# Questions at the interface of a nanobody and a Mut7-C RNAse domain protein

Target, the Mut7-C RNAse domain-containing protein from Sulfurimonas sp.: MKFIADCHLGKIAKYLRIFGFDTLYFQSIDDDDIIEIAHKEQRFLLTSDKILYERMKHHNALYLAHAGFEEQLREIFHHYKLFDKSKPLSRCIKCNGELEKIEKHEAIEELKAKTKKYFDTFARCRECGKVYWHGDHYKNMLKFTSEFIAYNKKETKF

Binder, the starting nanobody and first reference: QVQLQESGGGLVQAGGSLRLSCAASGNLLDFDDVGWYRQAPGKEREFVASIDAGIFIDYADSVKGRFTISRDNAKNTVYLQMNSLKPEDTAVYYCAVELLRSRPGSGGPDYWGQGTQVTVSS

Residues are numbered sequentially along each chain shown. The poses and outcomes here are what a structure prediction model expects, not measurements, and real binding may differ.

In the starting model, all three binder loops meet the target. D33 in CDR1 and D52 in CDR2 form salt bridges with the target's K14, while F56 in CDR2 rests on Y15, H137, N140 and M141. CDR3 runs past R17, Y25 and K94 towards C128 and K130. Each trial below mutates the current reference, which changes only when a trial is predicted to improve it.

## CDR3 beside K94, C128 and K130

Binder residue G107 sits late in CDR3, where its backbone pairs with the backbone of the target's C128. Does G107P disrupt the binder's association with the target?

Prediction: No, association is promoted, and P107 enters the reference. The backbone pairing with C128 gives way to contact with G129 and K130. Proline offers a side chain where glycine has none, which may be what helps.

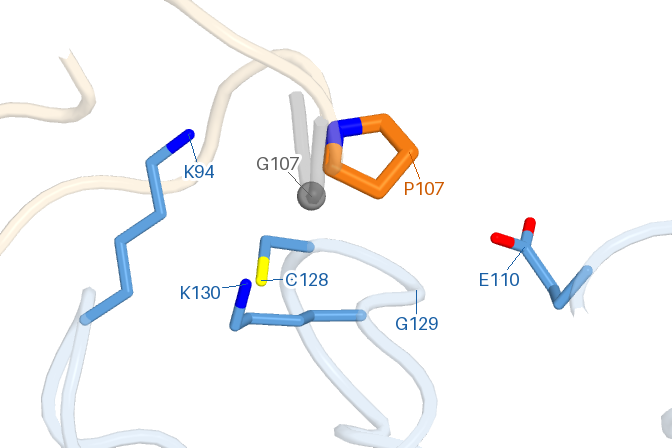
Close-up of G107P, with the old side chain gray, the new one orange, and target residues K94, E110, C128, G129 and K130 blue. Only one of the repeated predictions is pictured each time, with dashes for its possible hydrogen bonds; the text follows the consensus of the predictions, so the two can differ.

L100 lies against the target's G10, K14, R17 and Y25, G105 only grazes C128, and the backbone of G108 hydrogen-bonds to K94. What verdict would you give L100P, G105N and G108Q, made together, for binding the target?

Prediction: Strongly unfavourable; binding goes far down, and the reference stands. The model finds no pose it trusts, so there are no new contacts to read. Losing the greasy L100 side chain may contribute, but three mutations share the result.

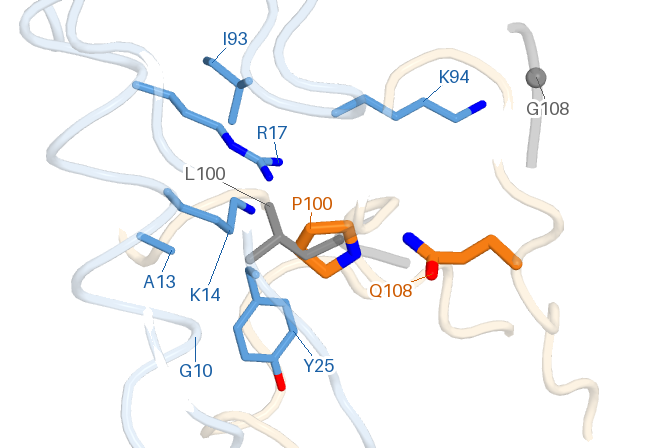
Close-up of L100P and G108Q, with target residues G10, A13, K14, R17, Y25, I93 and K94.

D110, near the end of CDR3, forms a salt bridge with the target's K94. Is binding to the target worse or better with D110T?

Prediction: Much worse, so D110 stays. No reliable pose emerges. Threonine has no charge to offer the lysine, and because this mutation is alone, the predicted loss belongs to it.

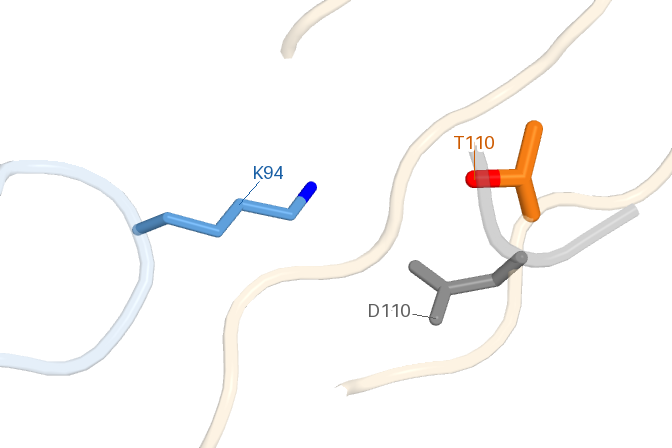
Close-up of D110T, with target residue K94.

## CDR1 and CDR3 near Y25 and Q27

In CDR1, L29 just reaches the target's Y25; in CDR3, L99 lightly touches Q27 and K94. Does the pair L29S and L99R disrupt association with the target?

Prediction: No, association is promoted, and both mutations join the reference. Yet S29 makes no steady contact and R99 touches Q27 and K94 as lightly as leucine did. Nearby, E98 now rests against K94, while L100 leaves G10. These contacts do not clearly explain the gain, nor show which mutation matters.

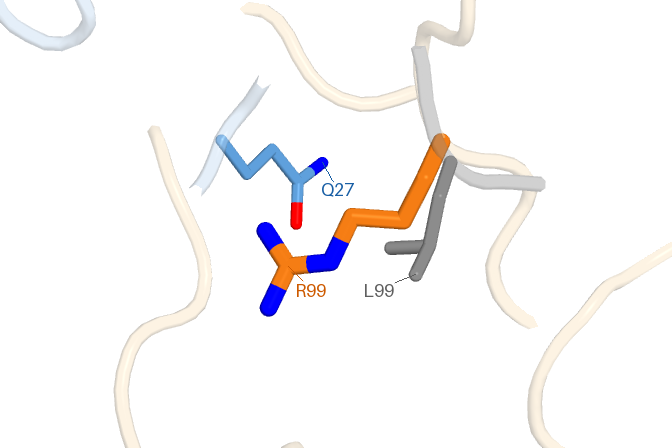
Close-up of L99R, with target residue Q27.

## CDR2 at K14 and Y15, with CDR3

D52 in CDR2 holds its salt bridge with the target's K14, R99 grazes Q27 and K94, and P107 sits on K130. What verdict would you give D52L, R99V and P107F together?

Prediction: Strongly unfavourable; binding goes far down, and none is kept. L52 turns to I93 and M141, V99 still only grazes its neighbours, and F107 leans on C128 and G129. D33 picks up a salt bridge with K14, but F31 loses its contacts with G10, K11 and K14. Leucine cannot replace the charge of D52, a plausible part of the loss, though the three mutations are not separated.

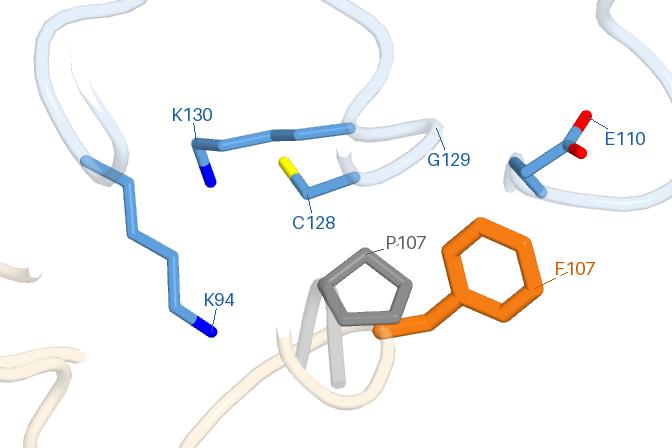
Close-up of P107F, with target residues K94, E110, C128, G129 and K130.

I55 grazes the target's Y15. S102 in CDR3 has a side chain that hydrogen-bonds to R17 and to the backbone of Y25, and it nestles against L24 and F26. P107 lies on K130. Is binding worse or better with I55F, S102K and P107F?

Prediction: Much worse; the reference is unchanged. The model cannot settle the complex, so no new contacts can be trusted. K102 would bring positive charge close to R17, a likely handicap, but its share cannot be isolated.

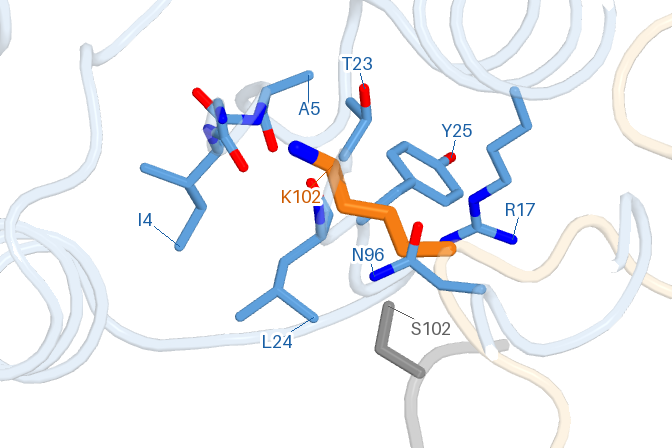
Close-up of S102K, laid onto the earlier design's pose, with target residues F3, I4, A5, R17, T23, L24, Y25 and N96.

D30 in CDR1 skims the target's K11, P107 rests on K130, and D110 keeps its salt bridge with K94. Does the set D30W, P107E and D110N disrupt association?

Prediction: Yes, association is strongly disrupted, and the reference holds. Again no dependable pose appears. Asparagine, like threonine before it, lacks the charge that D110 offers K94; that probably hurts, though the other two mutations may share the blame.

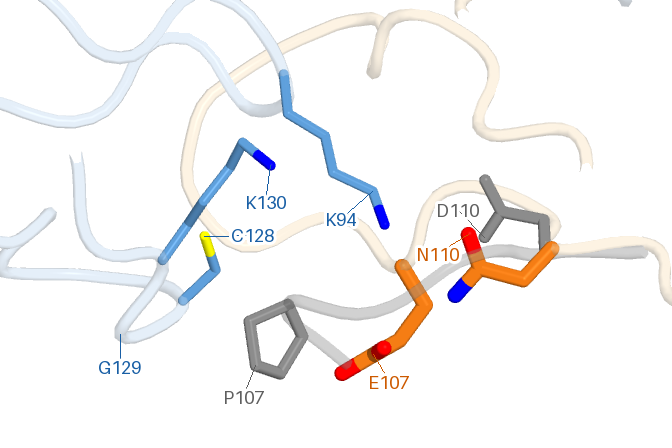
Close-up of P107E and D110N, laid onto the earlier design's pose, with target residues K94, C128, G129 and K130.

## CDR3 at R17 and Y25, and CDR2 at H137

L28 in CDR1 has no steady contact with the target, whereas S102 has its hydrogen bonds to R17 and Y25 and its contacts with L24 and F26. What verdict would you give L28I with S102G?

Prediction: Strongly unfavourable; binding goes far down, and neither mutation is adopted. I28 still touches nothing steadily. G102 keeps only a backbone-to-backbone hydrogen bond with Y25, the pose shifts, L100 leaves A13 and the S106 backbone loses K94. Glycine has no side chain to replace serine's contacts, which may contribute, but the pair is not separated.

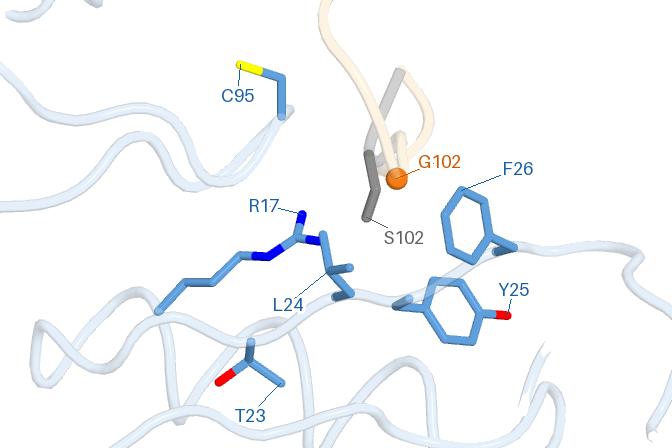
Close-up of S102G, with target residues R17, T23, L24, Y25, F26 and C95.

I57 in CDR2 skims the target's D136 and H137. Is binding worse or better with I57T on its own?

Prediction: Worse, and I57 remains. T57 grazes the same two residues plus N140, and D33 even gains a salt bridge with K14, while L100 loses A13. The contacts do not explain the drop well.

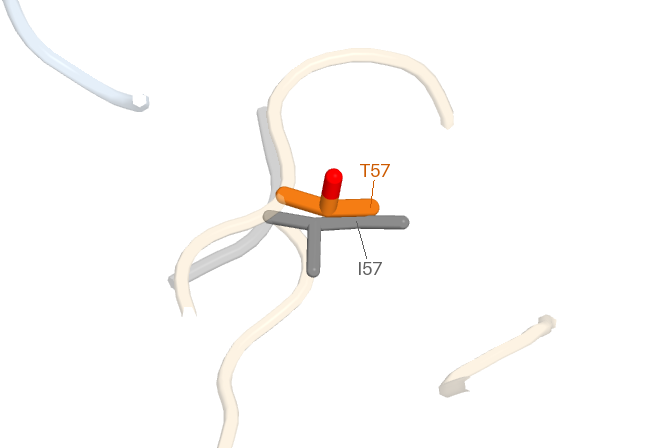
Close-up of I57T, with no target residue near enough to be drawn.

D30 grazes the target's K11, and S102 still bonds to R17 and Y25 while touching L24 and F26. Does D30S with S102D disrupt association?

Prediction: Yes, association is strongly disrupted, and the reference is retained. S30 has no steady contact, and D102 keeps only F26. D33 gains a salt bridge with K14 and P104 reaches C128, but L100 loses A13 and R103 loses F26. An acid near R17 looks promising on charge alone, yet no salt bridge forms; the lost serine contacts may matter more.

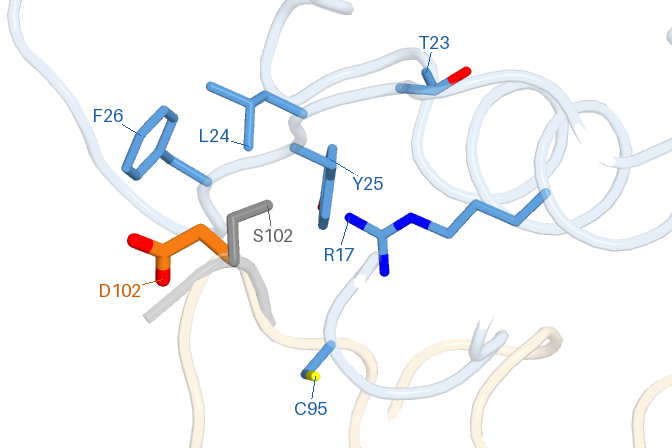
Close-up of S102D, with target residues R17, T23, L24, Y25, F26 and C95.

R99 lightly touches the target's Q27 and K94, and S102 has the contacts just described. What verdict would you give R99Y and S102Y together?

Prediction: Strongly unfavourable; binding goes far down, and both are dropped. The binder adopts a different pose: Y99 has no steady contact, while Y102 hydrogen-bonds to E70 and N152 and lies against E70, F144, E147, F148 and Y151. Tyrosine is much bulkier than serine, so it may not fit the original spot.

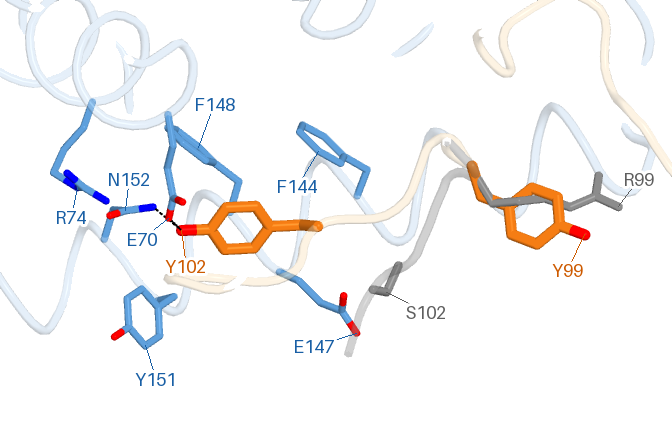
Close-up of S102Y and R99Y, the old binder laid onto the new pose, with target residues E70, R74, F144, E147, F148, Y151 and N152.

R99 still grazes Q27 and K94, and P107 lies on the target's K130. Is binding worse or better with R99Q and P107R?

Prediction: Much worse; the reference does not move. Q99 settles on Q27, R107 forms a salt bridge with E110, and F31 reaches Y25. Against that, L100 loses A13, S102 loses its bond to R17 and R103 loses F26. The new salt bridge apparently does not compensate, though the pair cannot be untangled.

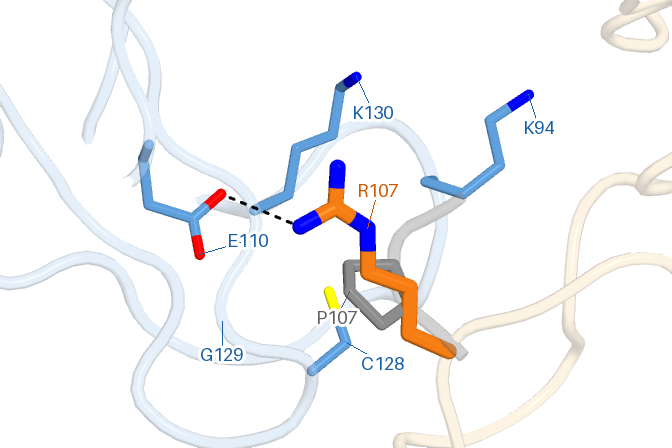
Close-up of P107R, with target residues K94, E110, C128, G129 and K130.

## The three loops around K14 and K94

F31 in CDR1 covers the target's G10, K11 and K14, with a backbone hydrogen bond to K14. R101 in CDR3 bonds through its backbone to R17 and K94 and lies on K94 and C95, its positive charge close to that of K94. S102 holds R17, L24, Y25 and F26. Does the trio F31G, R101Q and S102G disrupt association?

Prediction: No, association is promoted, and all three enter the reference. G31 merely grazes its old neighbours, and G102 keeps a backbone pairing with Y25. Q101 retains the contacts of R101 without the like charge near K94, a likely benefit. S29 now bonds to Y25 and D30 to the backbone of G10, while the S106 backbone loses K94. S102G appeared earlier in a losing pair, so its effect seems to depend on its companions.

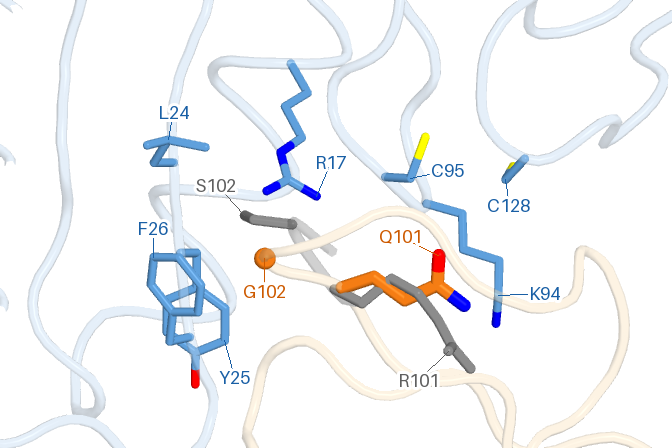
Close-up of R101Q and S102G, with target residues R17, L24, Y25, F26, K94, C95 and C128.

In CDR2, D52 has a salt bridge with the target's K14 and a hydrogen bond to Y15, and D58 lies against H137. What verdict would you give D52N with D58S?

Prediction: Strongly unfavourable; binding goes far down, and both aspartates stay. N52 still touches K14 but has no salt bridge, and S58 hydrogen-bonds to H137. The G31 backbone gains a bond to K14, and L100 trades I93 for R17. The missing charge opposite K14 is a likely reason, with D58S a possible partner in the loss.

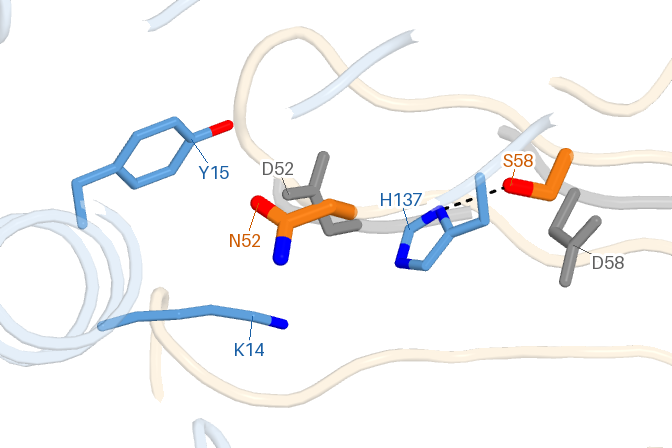
Close-up of D52N and D58S, with target residues K14, Y15 and H137.

D30 now hydrogen-bonds to the backbone of the target's G10 and K11 and rests on both; G31 grazes G10, K11 and K14. Is binding worse or better with D30A and G31F?

Prediction: Worse, so neither is taken up. F31 recovers contact with G10 and K11 and a backbone bond to K14, and S106 regains K94. But A30 touches nothing steadily, S29 loses Y25, and D52 loses its bond to Y15. Alanine's side chain cannot form the hydrogen bonds of D30, which may outweigh what phenylalanine restores.

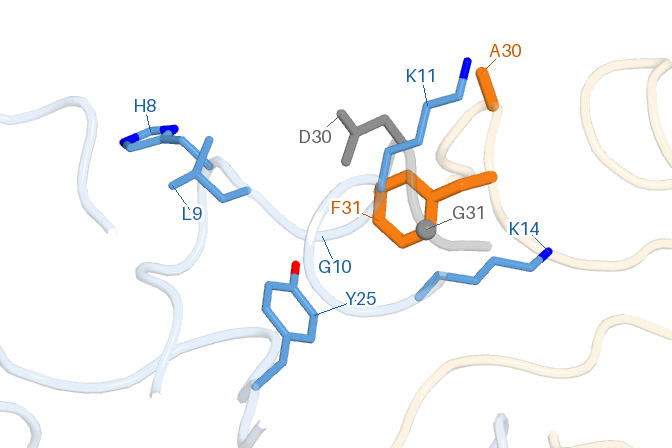
Close-up of G31F and D30A, with target residues H8, L9, G10, K11, K14 and Y25.

R99 now rests on the target's Q27 with a backbone hydrogen bond to K94, and P107 covers G129 and K130. Does R99L with P107G disrupt association?

Prediction: Yes, association is strongly disrupted, and the reference keeps R99 and P107. L99 only grazes K94, and G107 only grazes K94, C128 and K130. I55 gains Y15 and S106 gains K94, but E44 loses its salt bridge with K112, L100 loses I93 and Q101 loses C95. Both new side chains offer less contact here, a plausible shared cause.

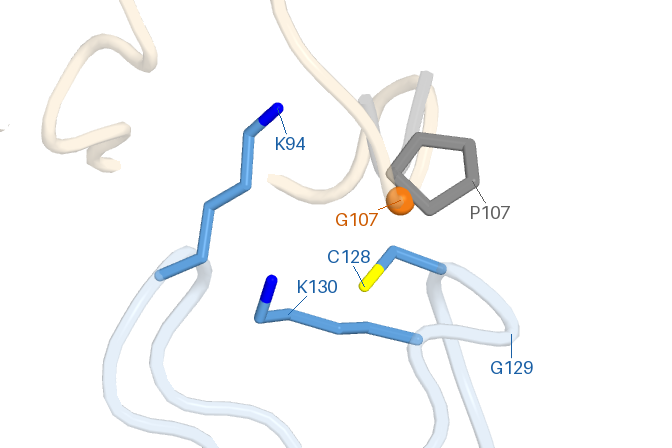
Close-up of P107G, with target residues K94, C128, G129 and K130.

D58 lies against the target's H137, and G105 skims C128. What verdict would you give D58G with G105F?

Prediction: Strongly unfavourable; binding goes far down, and the reference stays as it is. G58 has no steady contact, and F105 still only skims C128. D32 and R99 gain hydrogen bonds to Q27, but D30 leaves G10, D52 no longer rests on K14 and the I55 backbone loses Y15. Losing the D58 side chain may contribute; the large F105 gains nothing visible.

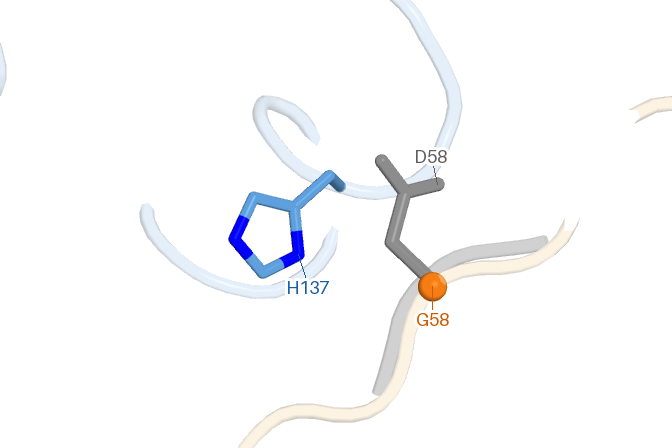
Close-up of D58G, with target residue H137.

The best design overall is therefore the reference set by F31G, R101Q and S102G, which also carries L29S, L99R and G107P. It is predicted to bind far better than the start: QVQLQESGGGLVQAGGSLRLSCAASGNLSDGDDVGWYRQAPGKEREFVASIDAGIFIDYADSVKGRFTISRDNAKNTVYLQMNSLKPEDTAVYYCAVERLQGRPGSPGPDYWGQGTQVTVSS

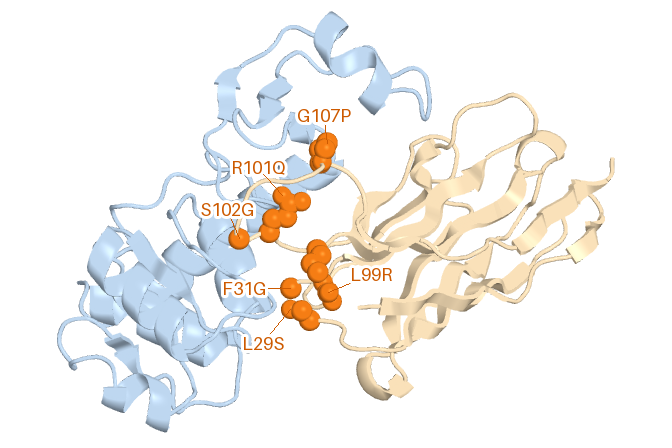
The whole final complex, target pale blue and binder pale orange, with side chains that differ from the start as orange spheres.

## What this target wants from a binder

The predictions favor acids facing the target's lysines. D110 opposite K94 has the clearest support, since D110T fails alone; D52 opposite K14 is backed only by combined mutations. D30, bonded to the backbone of G10 and K11, also looks worth keeping, as every set that replaces it loses.

At 107, proline beside G129 and K130 is favored: it wins alone over glycine, and sets bringing in phenylalanine, glutamate, arginine or glycine all lose. In CDR2, I57 is better kept than changed to threonine, and D58 is best left against H137, though its evidence comes from pairs. L100 supplies greasy contact with G10, Y25 and I93, and the one set that replaces it fails.

Near K94, the predictions lean towards an uncharged Q101 over arginine. At 102, small is the safer choice: lysine, aspartate and tyrosine all appear in failing sets, while glycine does well in one setting and badly in another. R99 is favored in company, for reasons the contacts leave unclear.

What to avoid, then, is removing an acid that faces a lysine, adding bulk or charge at 102, and counting a new contact as a gain when older ones are lost elsewhere.